# Minibinder interface with a Pseudomonas RelE/ParE family toxin

The surface covered by the binder on this Pseudomonas type II toxin-antitoxin system toxin runs from the edge of a strand across neighbouring helices, mixing hydrophobic side chains with charged ones. All structures and outcomes here are computed, with effects on binding estimated from modelled interfaces rather than measured.

Target sequence: MPPHKNENTDTASNSPRIVKFYPAKAVGKDMGATPEREQSRFVTNLTLLSNNMEPACTVSPLKALGPNVYELKENGRPAWRCVYYTGVKGVIYVLYVAEKTTNGVDRQLMSTVEKRLKALIAAIKAGDE

Starting binder, 63 residues: DEDDVEELLAKIFKQNKGIRLLIVAEDDDDDDDDDDEEDEEDYKRFIKWLEKLYKKIEEALKQ

This is the structural model for those sequences.
């Protein structure tokens, strides 16, 4: 599956980026389990990002996982997080959506994202993504 | 509220030329598994919600 169609969709000249879920079913499930308010806000902010606009929520890099990994923060009660990866031109990969489980470093978040990111990078190298 | 999201997105698309939203779920077609009906329902619910949202945005953009 080519990640882009070579239709100049990944050029820097105002082309929107594609938002993909990876693994598609797992992240889609995560988003579906998200309360509708936070789900709507994540979709809105991913849409803003896909159009090269600033998100309307707090975004933080997850530097421990390497470059190009960020999290969207919805700070309701409970708080929710959506992690995405921008290391592939033209694509925003959503890797994780879940309720925040701790006030500090969320080990489950970090472990899950690390696993999914490694799988994504391997799939890209294999030509499967 | 959910209606505010639809209006915001429609305004964004109307004000920005050449821009489209494409959330593409990878087509991992292993729906022969009934091992987790709750997970499958969450996924399907999100996809339906997303399709409804996109339909509303398309209607808003036609003006």
């Amino acid at each position: 599956m080519p990640p882009h169609k070579n239709e100049n969709t990944d050029t820097a000249s105002n082309s929107p980026r594609i938002v993909k879920f990876y693994p598609a079913k797992a992240v889609g499930k995560d988003m579906g389990a998200t309360p509708e308010r936070e789900q709507s806000r994540f979709v809105t902010n991913l849409t803003l990002l896909s159009n090269n606009m600033e998100p309307a929520c707090t975004v933080s890099p997850l530097k421990a996982l390497g470059p190009n990994v960020y999290e969207l923060k919805e700070n309701g009660r409970p708080a929710w997080r959506c992690v995405y990866y921008t290391g592939v031109k033209g694509v925003i990969y959503v890797l994780y959506v879940a309720e925040k489980t701790t006030n500090g470093v969320d080990r489950q978040l970090m472990s899950t994202v690390e696993k999914r990111l490694k799988a994504l990078i391997a799939a890209i190298k294999a030509g499967d993504e | 509220d959910e209606d505010d999201v639809e209006e915001l997105l429609a305004k964004i698309f109307k004000q920005n030329k050449g821009i489209r939203l494409l959330i593409v779920a990878e087509d991992d077609d292993d729906d022969d598994d009934d091992d987790d009906e709750e997970d499958e329902e969450d996924y399907k619910r999100f996809i339906k919600w997303l399709e409804k949202l996109y339909k509303k945005i398309e209607e808003a953009l036609k003006q």

The binder has two helices joined by a long, partly acidic loop, and at first the model cannot place it reliably on the target. Substitutions always refer to the binder. Each variant is built on and compared with the incumbent, the best design so far, and is carried forward only if it improves on it.

## The binder's helices and loop

L22E+D42N+F46H appears, in the model, to impair binding. It makes a hydrophobic loop position acidic, removes a charge from the second helix and puts a polar ring nearby. Neither design has a reliable placement, so contacts cannot explain the decline.

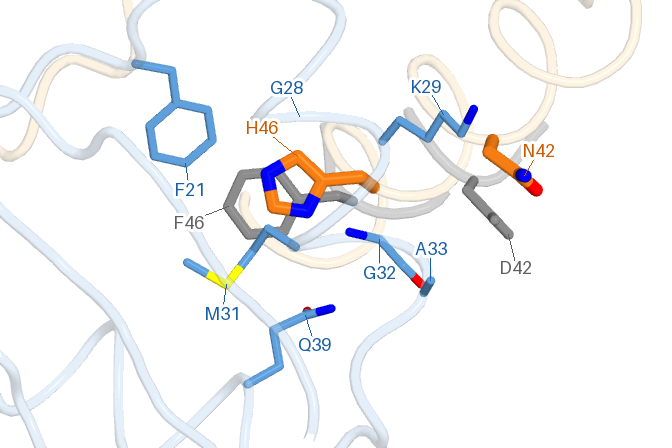
F46H and D42N near target Phe21, Lys29 and Met31, with old side chains gray, new ones orange and target residues blue. Dashes in these pictures mark polar contacts in a single prediction; the description keeps to bonds found in a majority of the models.

For E2R+V5N, predicted binding is steady. Reversing a charge and replacing a small hydrophobic side chain with an amide, both early in the first helix, leaves the binder's position unresolved.

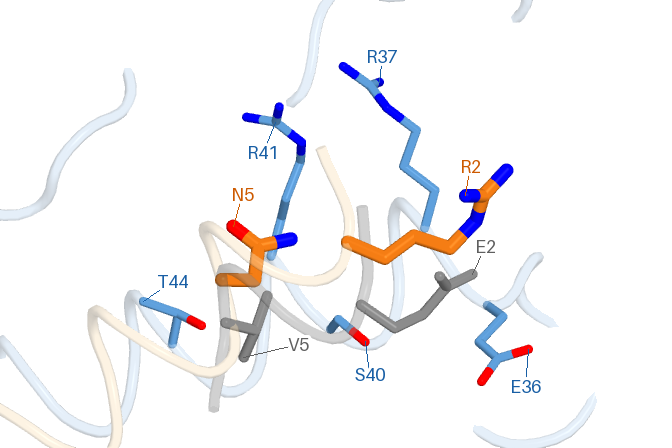
V5N and E2R with target Glu36, Ser40 and Arg41.

As a result of L9S+F13N, predicted affinity falls. Two hydrophobic residues a turn apart on the first helix become small and polar. This may erode a useful nonpolar face, though there are no dependable contacts to confirm it.

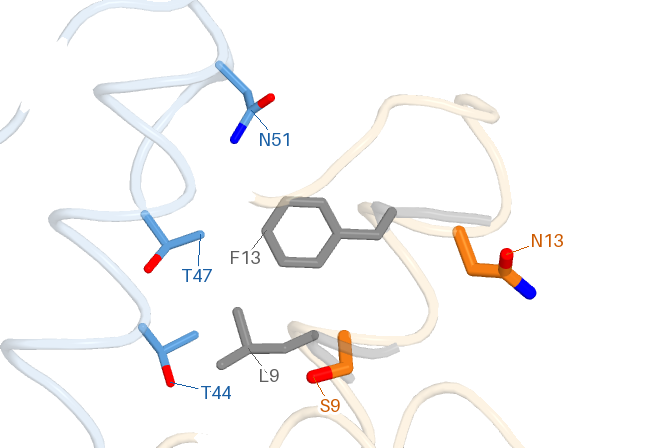
L9S and F13N with target Thr44, Thr47 and Asn51.

L21I+V24P+L53I is predicted to be a weaker binder than the incumbent. Proline removes a backbone NH from the loop, while the isoleucines add branching close to the backbone in the loop and second helix. With docking still uncertain, the cause remains open.

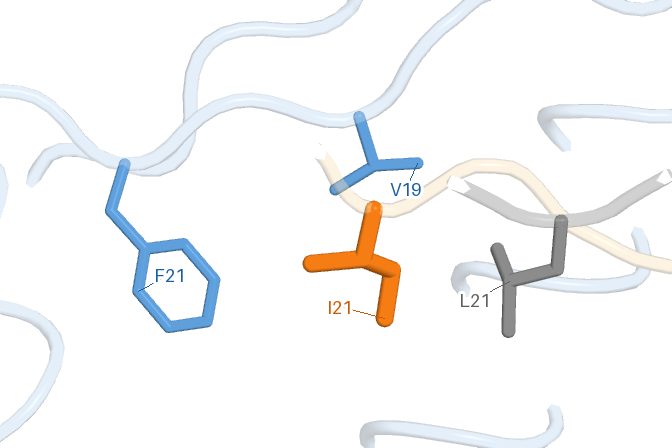
L21I near target Val19 and Phe21, with the old binder laid onto the new pose.

After D42L+W49N, the binder is expected to hold the target more tightly, and it gains a credible pose. In the second helix, Leu42 rests against target Lys29, Gly32 and Ala33, while Asn49 meets target Glu36 and hydrogen-bonds to Gln39. Leucine plausibly suits that shallow nonpolar patch, and a small amide the polar one, though neither is tested alone. This variant becomes the incumbent.

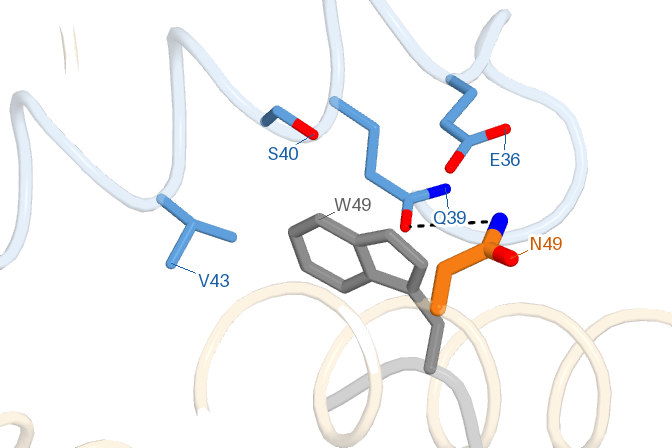
W49N with target Glu36, Gln39, Ser40 and Val43.

## The target's strand edge and flanking helices

L21M+E26D appears to have no effect on predicted binding. In the loop, Met21 loses leucine's contact with target Thr47, and the shorter Asp26 gives up a glancing touch on target Ala24. Binder Tyr43 meanwhile reaches target Lys25. The lost contacts seem dispensable or compensated.

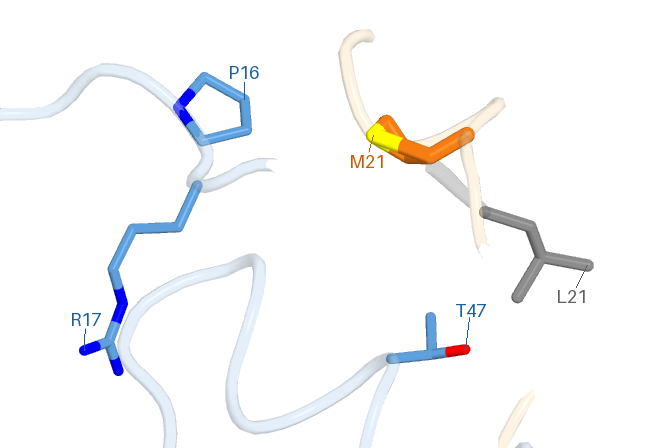
L21M with target Pro16, Arg17 and Thr47.

For L9H+V24E, predicted binding is lower, and the pose becomes uncertain. In the incumbent, Leu9 lies against target Thr44, and Val24 contacts target Ile18 while forming a backbone hydrogen bond with target Val19. Polar replacements probably fit these spots poorly, and glutamate favors an extended strand less than valine does.

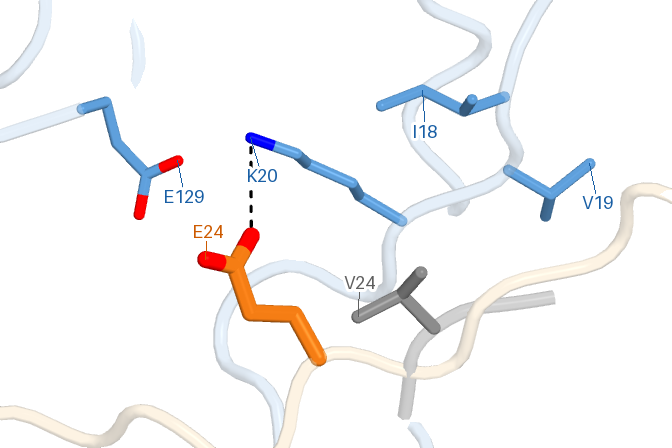
V24E with target Ile18, Val19 and Lys20.

As a result of I23A+R45Y, much predicted affinity is lost, along with any reliable placement. The loop's Ile23 fits among target Val19, Phe21 and Val43, a hydrophobic cluster that alanine is probably too small to fill. The second helix also loses Arg45, which hydrogen-bonds to the backbone of target Gly32, so either change could be responsible.

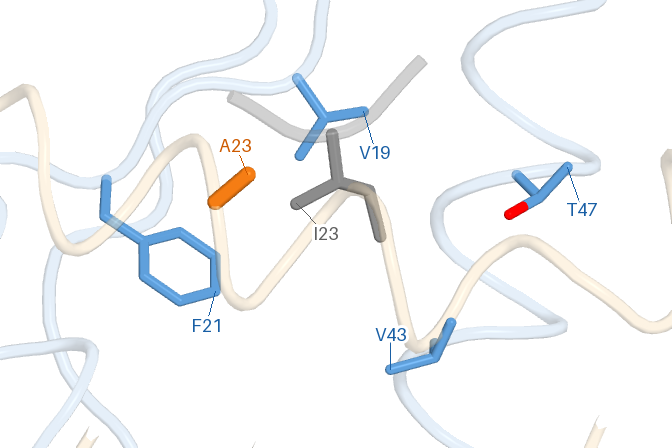
I23A near target Val19, Phe21 and Val43, with the variant laid onto the earlier design's pose.

D39R+F46N is modelled as a far weaker binder, with no settled pose. Both positions lie in the second helix. Asp39 forms a salt bridge with target Lys29, which arginine would tend to repel. Phe46 sits against target Phe21, Met31 and Gln39, where asparagine would offer little hydrophobic surface.

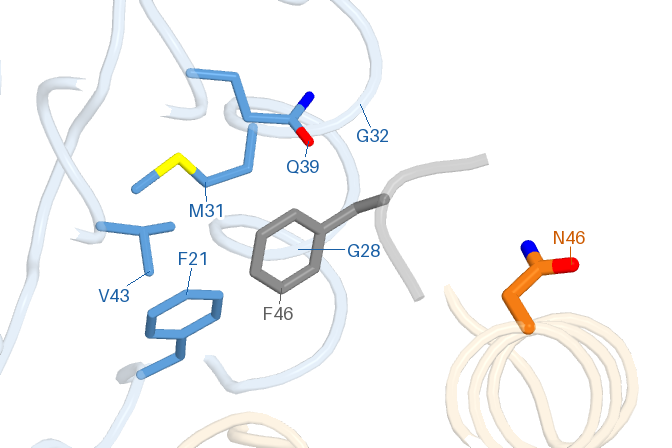
F46N near target Phe21, Met31 and Gln39, with the variant laid onto the earlier design's pose.

## The patches around target Lys25 and Val43

After D27Y+L53F, the predicted grip is about as tight as the incumbent's. Tyr27 leans on target Lys25, which aspartate only grazes. In the second helix, Phe53 keeps leucine's contact with target Val43 and trades Ser40 for Thr44, while binder Leu21 leaves target Thr47. The added rings bring no net benefit.

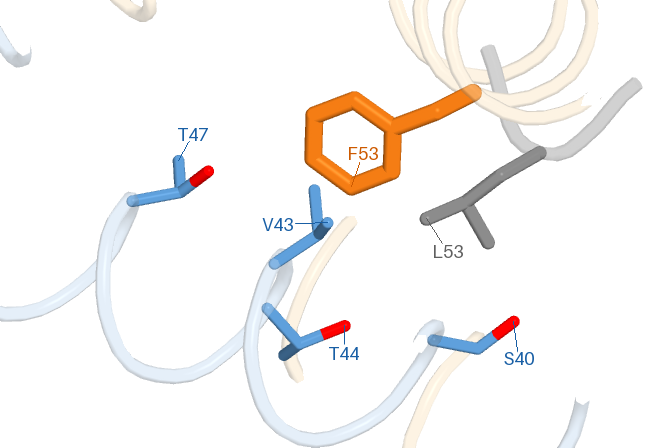
L53F with target Ser40, Val43 and Thr44.

D33E+D35L appears to improve computed binding and is carried forward. In the loop, position 33 has no persistent target contact before or after, and Leu35 stays against target Lys25 without aspartate's salt bridge. Binder Tyr43 gains contacts with target Lys25 and Lys29, although Asp39 loses its bridge to the latter and Leu21 leaves target Thr47. Covering the lysines' hydrocarbon stems may outweigh pairing with their exposed charges.

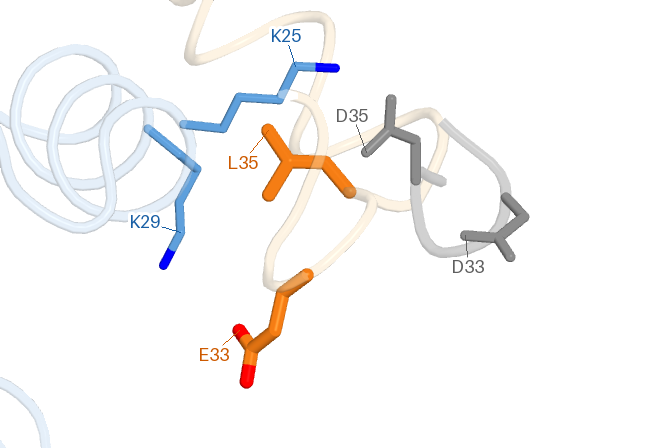
D35L and D33E with target Lys25 and Lys29.

For E40L+L53A, modelled binding holds steady. Leu40, like the glutamate it replaces, only brushes target Lys25, and Ala53 loses leucine's contact with target Val43. Elsewhere, binder Val24 gains a backbone hydrogen bond to target Phe21, and Leu35 reaches target Ala26. Bulk at position 53 seems optional in this setting.

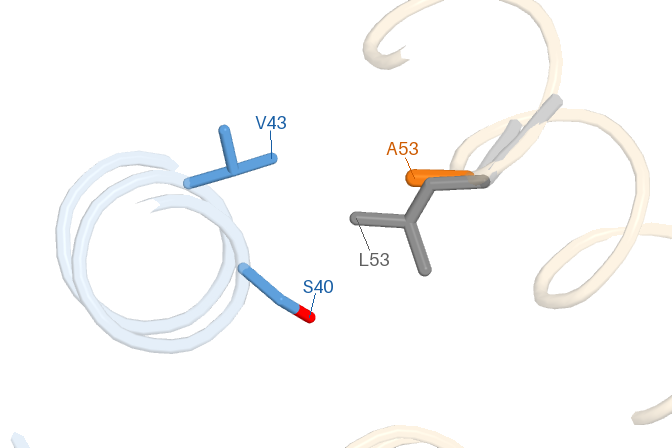
L53A with target Ser40 and Val43.

As a result of L22M+L35V+L53E, predicted affinity drops sharply. Met22 retains the backbone bond to target Val19 and the contact with Ile18 but loses Pro16, while Val35 still meets target Lys25. Glu53 exchanges contact with target Val43 for a hydrogen bond to Ser40, and binder Phe13 leaves target Thr47. Since alanine is tolerated at 53, a charge near the hydrophobic patch is a likelier culprit than lost packing there, but the other substitutions may contribute.

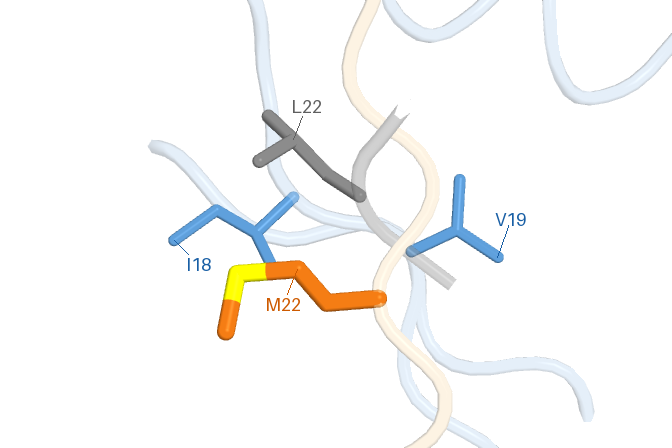
L22M near target Ile18 and Val19, with the old binder laid onto the new pose.

## The loop's path from target Asn51 to Lys25

R20K+A25V is predicted to be a stronger binder and takes over as incumbent. Lys20 preserves arginine's hydrogen bond to target Asn51, made through the binder's backbone. Val25 presses against target Phe21, which alanine scarcely reaches. That fuller hydrophobic contact may explain the gain, even as binder Val5 and Ile12 lose touch with target Thr44 and Met53, respectively.

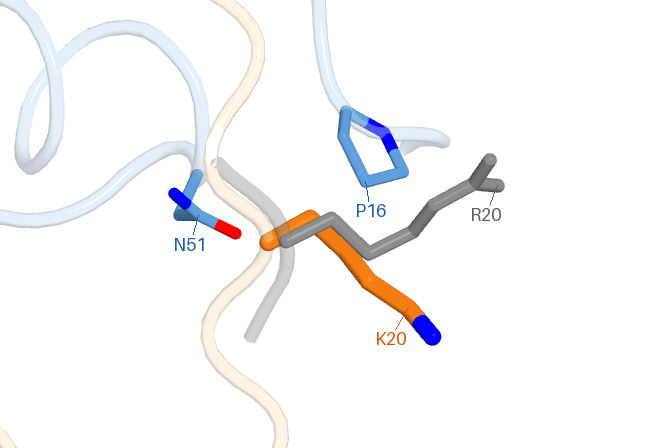
R20K with target Pro16 and Asn51.

After I19M+L21F+Y43H, the modelled hold is tighter, and all three are kept. Met19 retains contacts with target Asn51 and Met53, and His43 with target Lys25, Gly28 and Lys29. Binder Phe21 reaches target Val43, whereas leucine only skims Thr47. In the acidic loop, Asp31 now meets target Lys25 and hydrogen-bonds to the backbone of Ala26, and Glu33 forms a salt bridge with target Arg116. Binder Asn16 and Leu53 each shed a contact, so the benefit may come from a broader resettling.

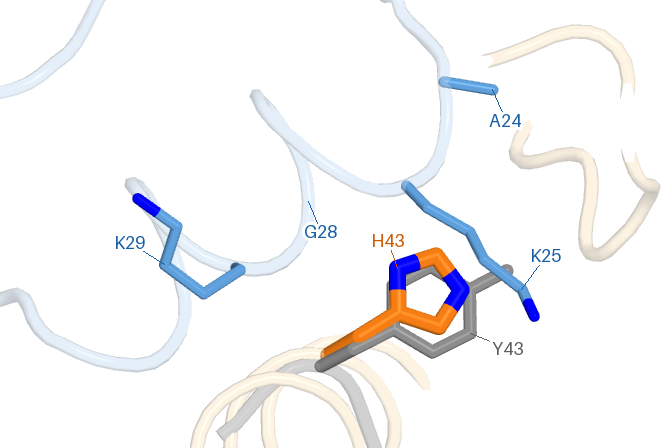
Y43H with target Lys25, Gly28 and Lys29.

## The helix-to-helix contacts

E6I+N49R appears to weaken predicted binding. In the first helix, Ile6 loses glutamate's marginal contact with target Ser40. Arg49 keeps the hydrogen bond to target Gln39, and adds a salt bridge with Glu36 and a bond to the backbone of Thr34. These richer contacts do not explain the decline, although immobilizing and desolvating arginine can be costly.

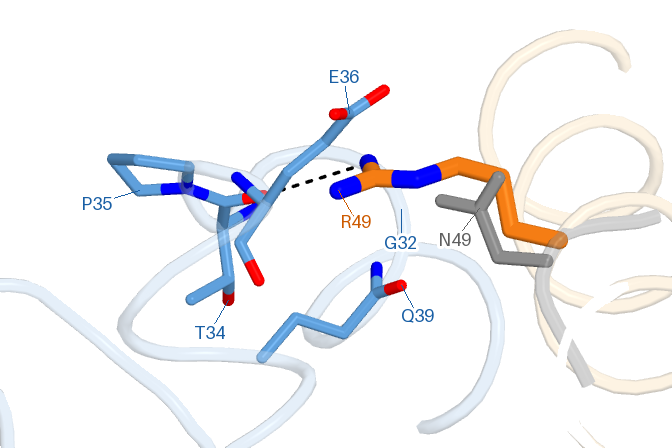
N49R with target Thr34, Glu36 and Gln39.

For F46L+L53W, computed binding is essentially unchanged. Leu46 keeps target Phe21, Gly28 and Met31 but relinquishes Gln39 and Val43. Trp53 covers both of those and target Ser40, where leucine reaches only Val43. The larger ring may compensate for the smaller side chain, so leucine at 46 might not suffice alone.

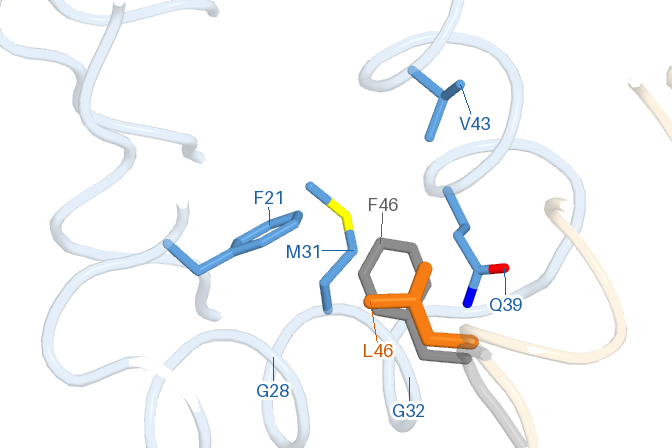
F46L with target Phe21, Met31, Gln39 and Val43.

As a result of E26Y+L42R, predicted affinity is neither gained nor lost. Tyr26 makes fuller contact with target Ala24 than glutamate does, while binder Asp27 loses its salt bridge to target Lys25. Arg42 covers target Lys29, Gly32 and Ala33 just as leucine does, suggesting that its hydrocarbon stem can do the same job.

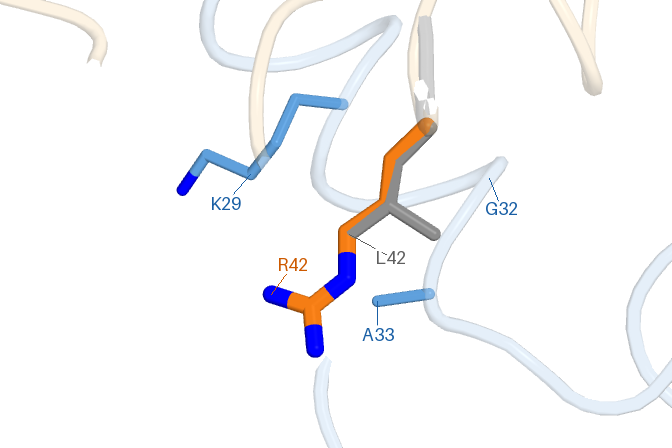
L42R with target Lys29, Gly32 and Ala33.

## What this target wants

The best design overall carries I19M+R20K+L21F+A25V+D33E+D35L+D42L+Y43H+W49N. It is predicted to bind far better than the start, with a confidently modelled interface.

Final sequence: DEDDVEELLAKIFKQNKGMKFLIVVEDDDDDDEDLDEEDEELHKRFIKNLEKLYKKIEEALKQ

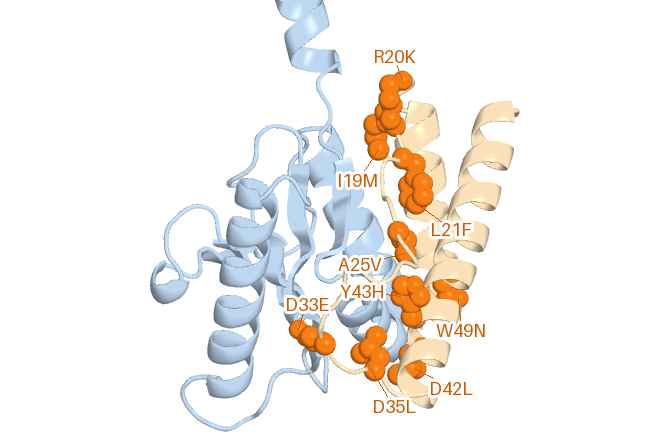
The whole final complex, with the target pale blue, the binder pale orange and side chains that differ from the start as orange spheres.

The predictions favor an extended hydrophobic segment along the target's strand edge. Binder Leu22 and Val24 make backbone bonds to target Val19, while Ile23, Val25 and Phe46 gather around target Phe21. Binder Phe21 and Leu50 cover target Val43, and Leu9 and Phe13 supply nonpolar contact with target Thr44 and Thr47.

Around target Lys25 and Lys29, the models favor side chains that cover the lysine stems, such as Leu35 and His43, with acidic residues nearby at binder positions 27 and 40. Position 42 suits a side chain with a hydrocarbon stretch, and 49 a compact hydrogen-bonding partner for target Gln39. Position 53 accepts nonpolar residues from alanine to tryptophan.

The predictions argue against polar residues at binder positions 9, 13 and 46, alanine at 23, proline or glutamate at 24, arginine at 39 and glutamate at 53. Each warning comes from combined substitutions and is therefore provisional. Extra salt bridges do not by themselves guarantee stronger predicted binding.